# An antibody Fv against Csa5

Csa5 is a type I-A CRISPR-associated protein; this one comes from Infirmifilum, and the sequence may represent a single domain. The site is a mostly helical surface with adjoining loops, mixing hydrophobic and charged side chains.

Target: MEEFESIVRVLRFFAATRNYSFLDRIGNALNPETVEVALRDALRTFSSIYDASPADEKGLKYYEYEEGRRIRLPAKPSEGEVAAFLRAVWQDVGVARRVAIMAMSVPAREER

Starting Fv: VH: EVQLVESGPGLVKPSETLSLTCTVSRFSLSSYWSTWIRQPPGKGLEWIGGIHYDGSTYYSSWAKSRVTISVDTSKNQFSLKLSSVTAADTAVYYCARIDFPTSLSSENKYLWGQGTLVTVSS VL: DIQMTQSPSSLSASVGDRVTITCQSIKSNGIPLVGWYQQKPGKAPKLLIYENDKLQSGVPSRFSGSGSGTDFTLTISSLQPEDFATYYCAGFFLSSKQYTFGQGTKVEIK

Modelled complex:
Amino acid sequence: MEEFESIVRVLRFFAATRNYSFLDRIGNALNPETVEVALRDALRTFSSIYDASPADEKGLKYYEYEEGRRIRLPAKPSEGEVAAFLRAVWQDVGVARRVAIMAMSVPAREER
Amino acid sequence: EVQLVESGPGLVKPSETLSLTCTVSRFSLSSYWSTWIRQPPGKGLEWIGGIHYDGSTYYSSWAKSRVTISVDTSKNQFSLKLSSVTAADTAVYYCARIDFPTSLSSENKYLWGQGTLVTVSS
Amino acid sequence: DIQMTQSPSSLSASVGDRVTITCQSIKSNGIPLVGWYQQKPGKAPKLLIYENDKLQSGVPSRFSGSGSGTDFTLTISSLQPEDFATYYCAGFFLSSKQYTFGQGTKVEIK
Repeated sequence: MEEFESIVRVLRFFAATRNYSFLDRIGNALNPETVEVALRDALRTFSSIYDASPADEKGLKYYEYEEGRRIRLPAKPSEGEVAAFLRAVWQDVGVARRVAIMAMSVPAREER
Repeated sequence: EVQLVESGPGLVKPSETLSLTCTVSRFSLSSYWSTWIRQPPGKGLEWIGGIHYDGSTYYSSWAKSRVTISVDTSKNQFSLKLSSVTAADTAVYYCARIDFPTSLSSENKYLWGQGTLVTVSS
Repeated sequence: DIQMTQSPSSLSASVGDRVTITCQSIKSNGIPLVGWYQQKPGKAPKLLIYENDKLQSGVPSRFSGSGSGTDFTLTISSLQPEDFATYYCAGFFLSSKQYTFGQGTKVEIK
């Protein structure tokens, strides 16, 4: 499993629903402070969506983003994972660009 | 070592359809972008369009009306069809593949075929 | 379509010179992945720099890429005889799935 996977999944949720603004802010950031602001904005927005969404009988949550289309919501990142990611970004802002690229891509082999 | 090889007719008559195939030596549909680029003689590189691993296609604005890009995973191939060709479509055609990173440590790979000249002539 | 504006279109330089080529995108709708390519007559383009500033394996270290936001630069720190060629920047813009090329820079012997 890849580092910061839950953060990547949230960003991938935004990419899949065609909301690229957070990904652009994170991936184009020149300094760690910009990354932190953008990530916290993204996570706040995601948490609002997640908390507002009802769970089905299996405990799964979905988001409807286009007429008749819906996507399964990923889990919220833990506070510990967010802190670890921001520490990594403060040491090397290039980590943020890599995570944004990973969010715009799919693993080399999908789970079968 | 992924290698890309273009194949198809080198001569196409005006108004017909130019059809090319790119064969990829190592197969994977996950996390890559397959694309076609052309270069008219003495001119610069021009993006035509591409196909994402999920099957969605994207085209340059000039290509949308005339180009179809498709993939055949069973043959490790992706294809270009360009309809209603004219002499302006004479070019070297390249297929290329961009492998995006799936982890912090993985390398991107930008791979190009050797190119194939397609001439549009009566 | 997103455009990459490359400058200069040509330059004359001597062996040993420092050469700088620039490429500028219109404000991006996505995360630009910029590559730099070298092309000699009759040959396919050869990748020098990928992902904005990463040196491709097997490429001499005199080549470097840099850039941020919308402005990107290829630098050849000390031009060699084999470096006389045409250079292209290429941008893949992740959000729009657009790929585009600069118009090229021909580097000639002074």

HC and LC mark the antibody's heavy and light chains, each numbered sequentially; residues with neither label are the target's. All structures and outcomes were computed, and none was checked by experiment. The baseline is the best design at each point.

## CDR-H3 and CDR-L1

In round 1, predicted binding after HC F100L and L104Y was better than that of the starting design. HC Leu100 kept the contact with Ser105 and added Met104, which HC Tyr32 also reached. HC Tyr104 gave up Val95 but retained the packing on Glu3, Phe4, Arg98 and Met102 and the backbone hydrogen bond to Arg98. Better coverage of hydrophobic Met104 may explain the gain. Both mutations were kept.

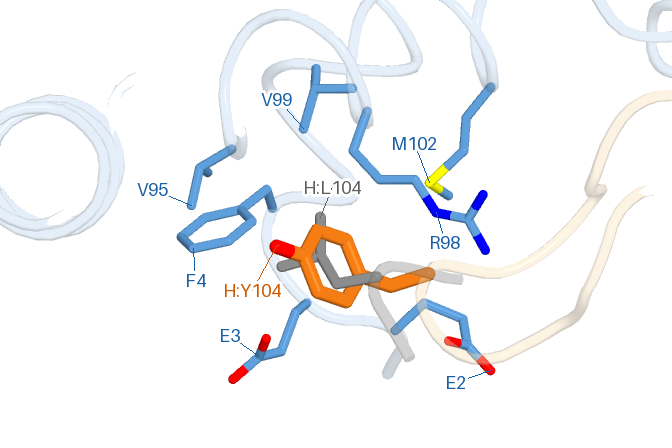
HC L104Y near Glu3, Phe4, Arg98 and Met102, with the old side chain gray, the new one orange and target residues blue. Each close-up shows one of several predicted models, with close polar atoms joined by dashes; only those that persist from model to model count as bonds in the text.

Round 2 combined HC L29I with LC I31F and P32I; predicted affinity increased, and this became the baseline. LC Ile31 had rested on Leu23, Asp24 and Gly27. The phenylalanine left Leu23, extended to Arg97, Ala100, Ile101 and Met104, and made a backbone hydrogen bond to Asp24. Small glycine and alanine residues plausibly leave room for a ring here. LC Ile32, with an amide hydrogen that proline lacks, formed a backbone hydrogen bond to Asn28, while HC Ile29 only grazed Val106. No mutation could be credited alone.

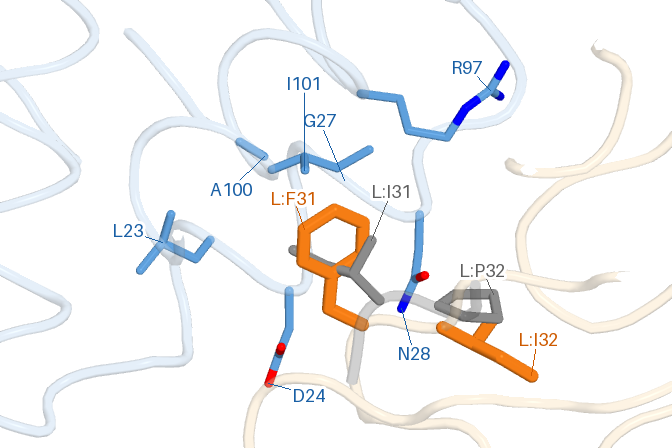
LC I31F and P32I beside Asp24, Gly27, Asn28 and Ala100.

With LC G30Y, F31L and L33F swapped in for round 3, the Fv became a far weaker predicted binder. It could not be placed reliably, so the new contacts were unknown. LC Gly30 had hydrogen-bonded to Asn28 through its backbone, and LC Leu33 had packed on Arg97 and Ile101. Enlarging both while removing the ring between them may have distorted the loop.

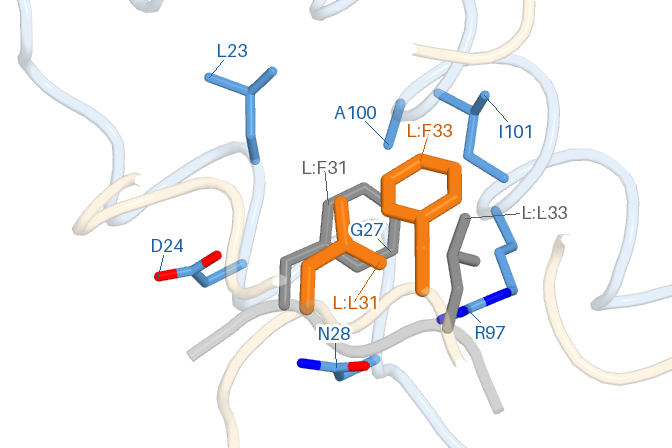
LC F31L and L33F with Asp24, Gly27, Arg97 and Ile101.

In round 4, modelled binding after HC S105D and N108S was better than the baseline's, and both were carried forward. Neither new residue held a steady target contact, although HC Asn108 had brushed Arg98. Neighboring HC Glu107 gained a salt bridge to Arg98, suggesting an indirect effect on the loop, though the bridge need not have caused the gain.

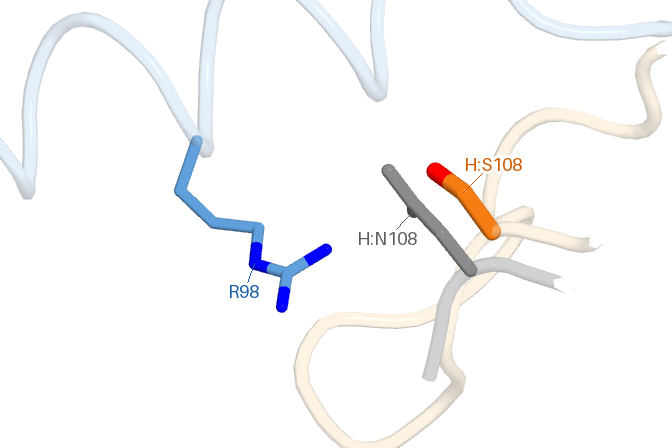
HC N108S near Arg98.

## The surface around Asp24

Round 5 tested LC L94Y and S95P; predicted affinity fell sharply, and no dependable pose emerged. In the baseline's CDR-L3, LC Leu94 packed on Met104, and LC Ser95 lay against Tyr20 and hydrogen-bonded to Asp24. Proline cannot donate that bond, and tyrosine may have been too bulky.

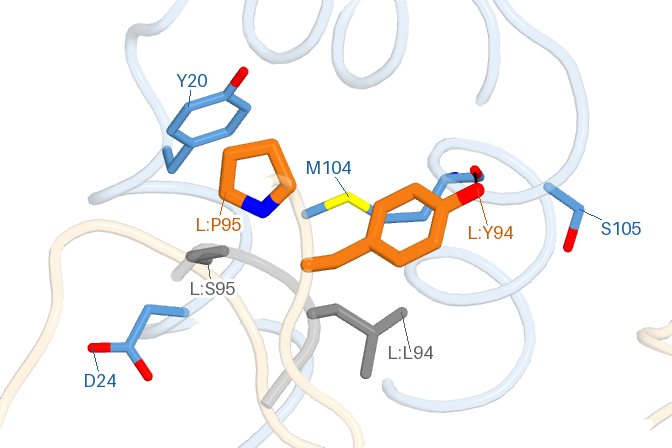
LC L94Y and S95P by Tyr20, Asp24 and Met104.

Swapping in HC T102S and LC F31H in round 6 gave a much weaker predicted binder, without a trustworthy pose. HC Thr102 had only skimmed Met102, Ser105 and Val106, whereas LC Phe31 packed broadly. A smaller, polar histidine probably suited Ala100 and Ile101 poorly, although it was not tested alone.

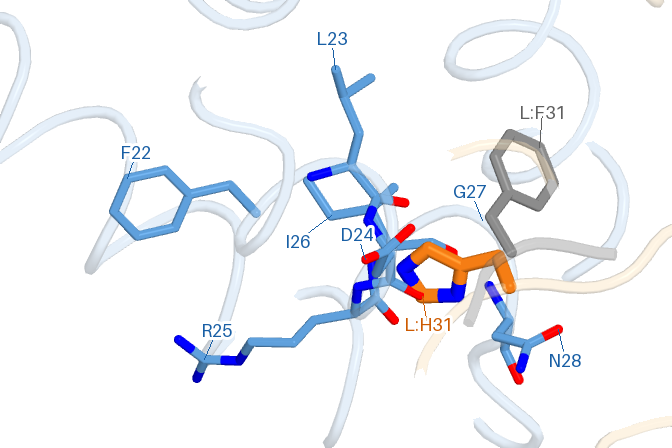
LC F31H laid onto the baseline pose, near Leu23, Asp24, Gly27 and Asn28.

## Around Arg97 and Arg98

In round 7, predicted binding after HC S106D and E107K was on par with the baseline, which stayed in place. HC Asp106 preserved the serine's backbone hydrogen bond to Arg98. HC Lys107 lost the salt bridge, while HC Ser103 gained a hydrogen bond to Glu2 and LC Phe31 touched Met104. Either the bridge mattered little or these contacts offset it.

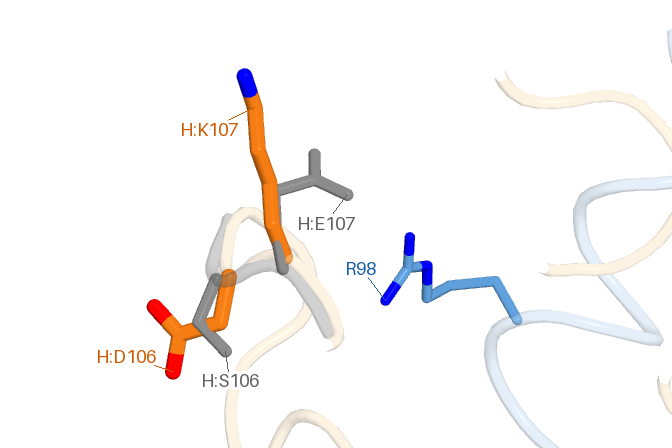
HC S106D and E107K beside Arg98.

Round 8 introduced LC E51D and N52I in CDR-L2; computed affinity roughly matched the baseline, and neither was kept. LC Glu51 had packed on Ile101, but the shorter aspartate only grazed it and Arg97. LC Ile52 packed on Arg97 as asparagine had, so that contact apparently needed no polar group.

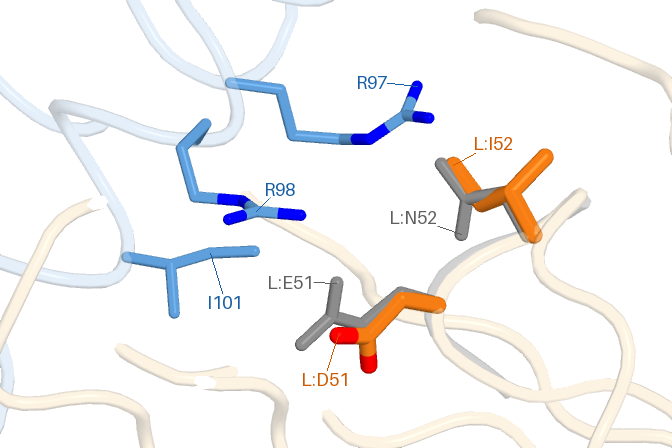
LC E51D and N52I near Arg97, Arg98 and Ile101.

With HC S103T and E107L in round 9, the Fv was expected to bind much like the baseline, which was retained. HC Thr103 packed on Glu2, where serine had only brushed Met102. HC Leu107 made no steady contact, so the Arg98 salt bridge again disappeared without a net cost.

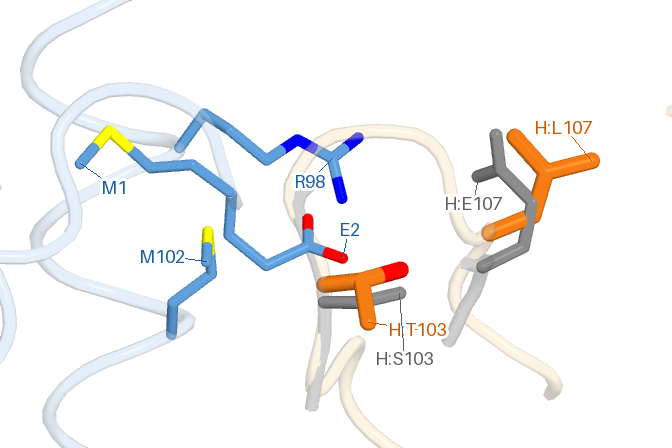
HC S103T and E107L with Glu2, Arg98 and Met102.

## CDR-H2 and the loops across the site

In round 10, predicted binding after HC Y53W and LC L94W was far worse than the baseline's, and the pose was unresolved. HC Tyr53 had packed on Val106 and Pro107, and LC Leu94 on Met104. Both aromatic replacements of LC Leu94 had now accompanied steep losses, hinting at limited room, but neither was made alone.

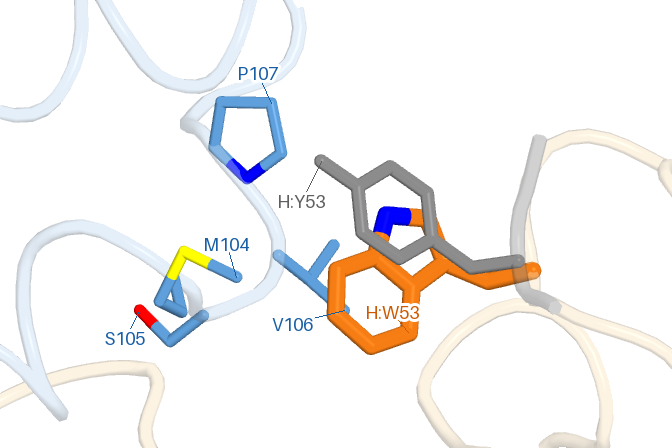
HC Y53W laid onto the baseline pose, by Val106 and Pro107.

Round 11 combined HC D54A with LC L33T and D53E; predicted affinity dropped steeply. HC Ala54 lost the aspartate's faint contact with Arg18, and LC Glu53 preserved the salt bridge to Arg97. LC Thr33 held Ile101 but, unlike leucine, missed Arg97. LC Phe31 also lost its hydrogen bond to Asp24, and HC Tyr53 left Val106, suggesting a wider loosening despite new contacts with Asn28 and Pro107.

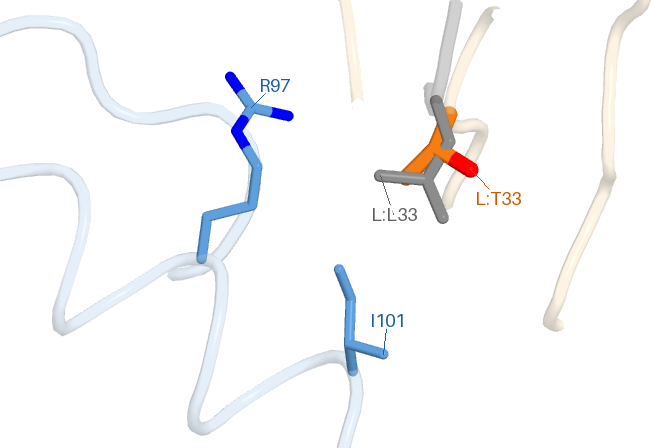
LC L33T beside Arg97 and Ile101.

Swapping in HC S106D and E107K with LC Y99W in round 12 left predicted binding about level, and the baseline stood. The HC pair again kept the backbone bond to Arg98 and lost the salt bridge, with HC Ser103 bonding to Glu2. LC Lys54 approached the like-charged Arg97. Neither LC Tyr99 nor its replacement steadily touched the target.

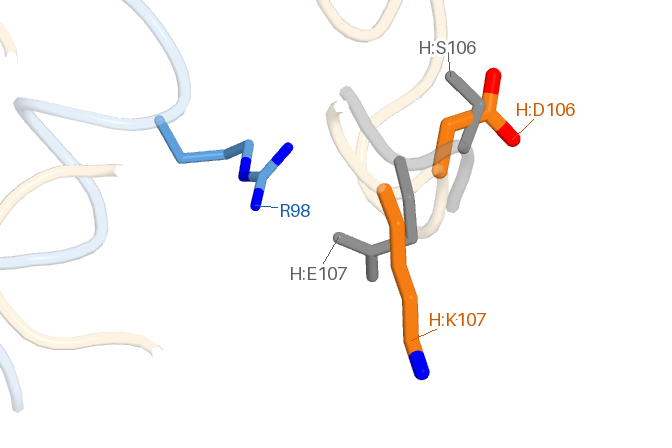
HC S106D and E107K next to Arg98.

In round 13, modelled binding after HC Y53E, D54R and T102V was worse than the baseline's. HC Arg54 reached Pro107 and HC Val102 packed on Val106, but HC Glu53 made no steady contact. Those gains probably failed to replace the tyrosine ring over these two nonpolar residues.

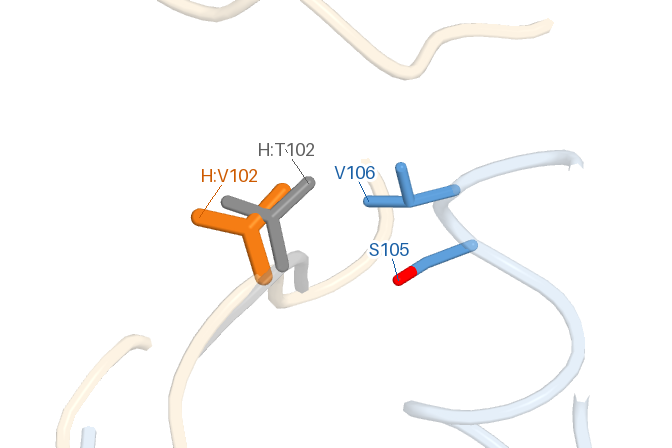
HC T102V near Ser105 and Val106.

Round 14 tested LC N52W and D53Q; predicted affinity decreased. LC Trp52 added Ile101 to its Arg97 contact, but neutral LC Gln53 lost the salt bridge and only grazed Arg97. LC Phe31 and Leu33 lost that arginine too. The missing charge, crowding by tryptophan, or both could have been responsible.

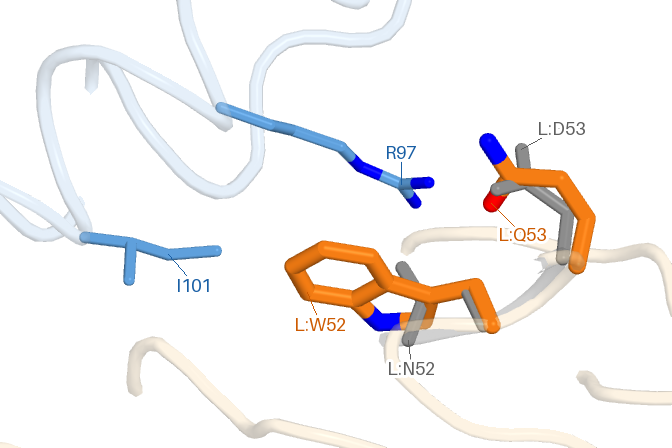
LC N52W and D53Q with Arg97 and Ile101.

With HC D54S and LC L33M in round 15, the Fv ended up a weaker predicted binder. HC Ser54 made no steady contact, HC Tyr53 left Val106, and LC Met33 kept Ile101 but lost Arg97. These losses echoed round 11, so leucine's shape may matter, as may an indirect role for HC Asp54.

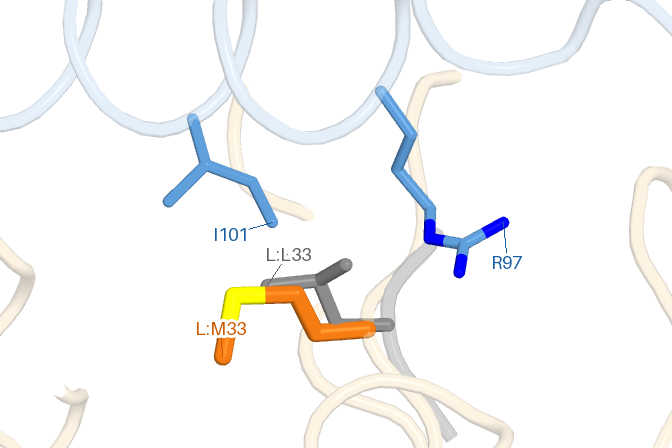
LC L33M beside Arg97 and Ile101.

## The whole interface

The best design was the round 4 baseline, carrying HC L29I, F100L, L104Y, S105D and N108S with LC I31F and P32I. Its predicted binding was far better than the start's, with moderate confidence in the interface.

Final Fv: VH: EVQLVESGPGLVKPSETLSLTCTVSRFSISSYWSTWIRQPPGKGLEWIGGIHYDGSTYYSSWAKSRVTISVDTSKNQFSLKLSSVTAADTAVYYCARIDLPTSYDSESKYLWGQGTLVTVSS VL: DIQMTQSPSSLSASVGDRVTITCQSIKSNGFILVGWYQQKPGKAPKLLIYENDKLQSGVPSRFSGSGSGTDFTLTISSLQPEDFATYYCAGFFLSSKQYTFGQGTKVEIK

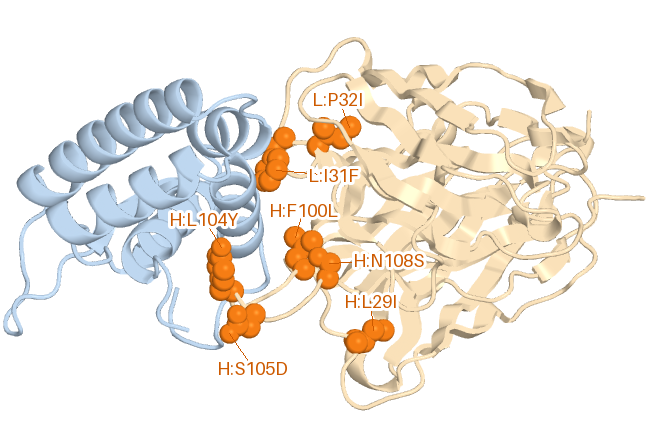
The final complex, with the target pale blue, the Fv pale orange and the changed side chains as orange spheres.

The predictions favored nonpolar packing across Ala100, Ile101, Met104 and Ser105, supplied by LC Phe31 and by leucines at LC 33, LC 94 and HC 100. On the flanks, they favored HC Tyr104 against Phe4 and Met102, and HC Tyr53 over Val106 and Pro107. The favored polar contacts were CDR-L1 backbone bonds to Asp24 and Asn28, a small donor at LC 95 for Asp24, and an acid at LC 53 for Arg97. The salt bridge from HC Glu107 to Arg98 appeared dispensable.

Designs fared worse when they replaced LC Phe31, LC Leu33, HC Tyr53 or HC Asp54, put an aromatic at LC 94, or neutralized LC Asp53. The predictions argued against those changes, with the caution that each was made alongside others.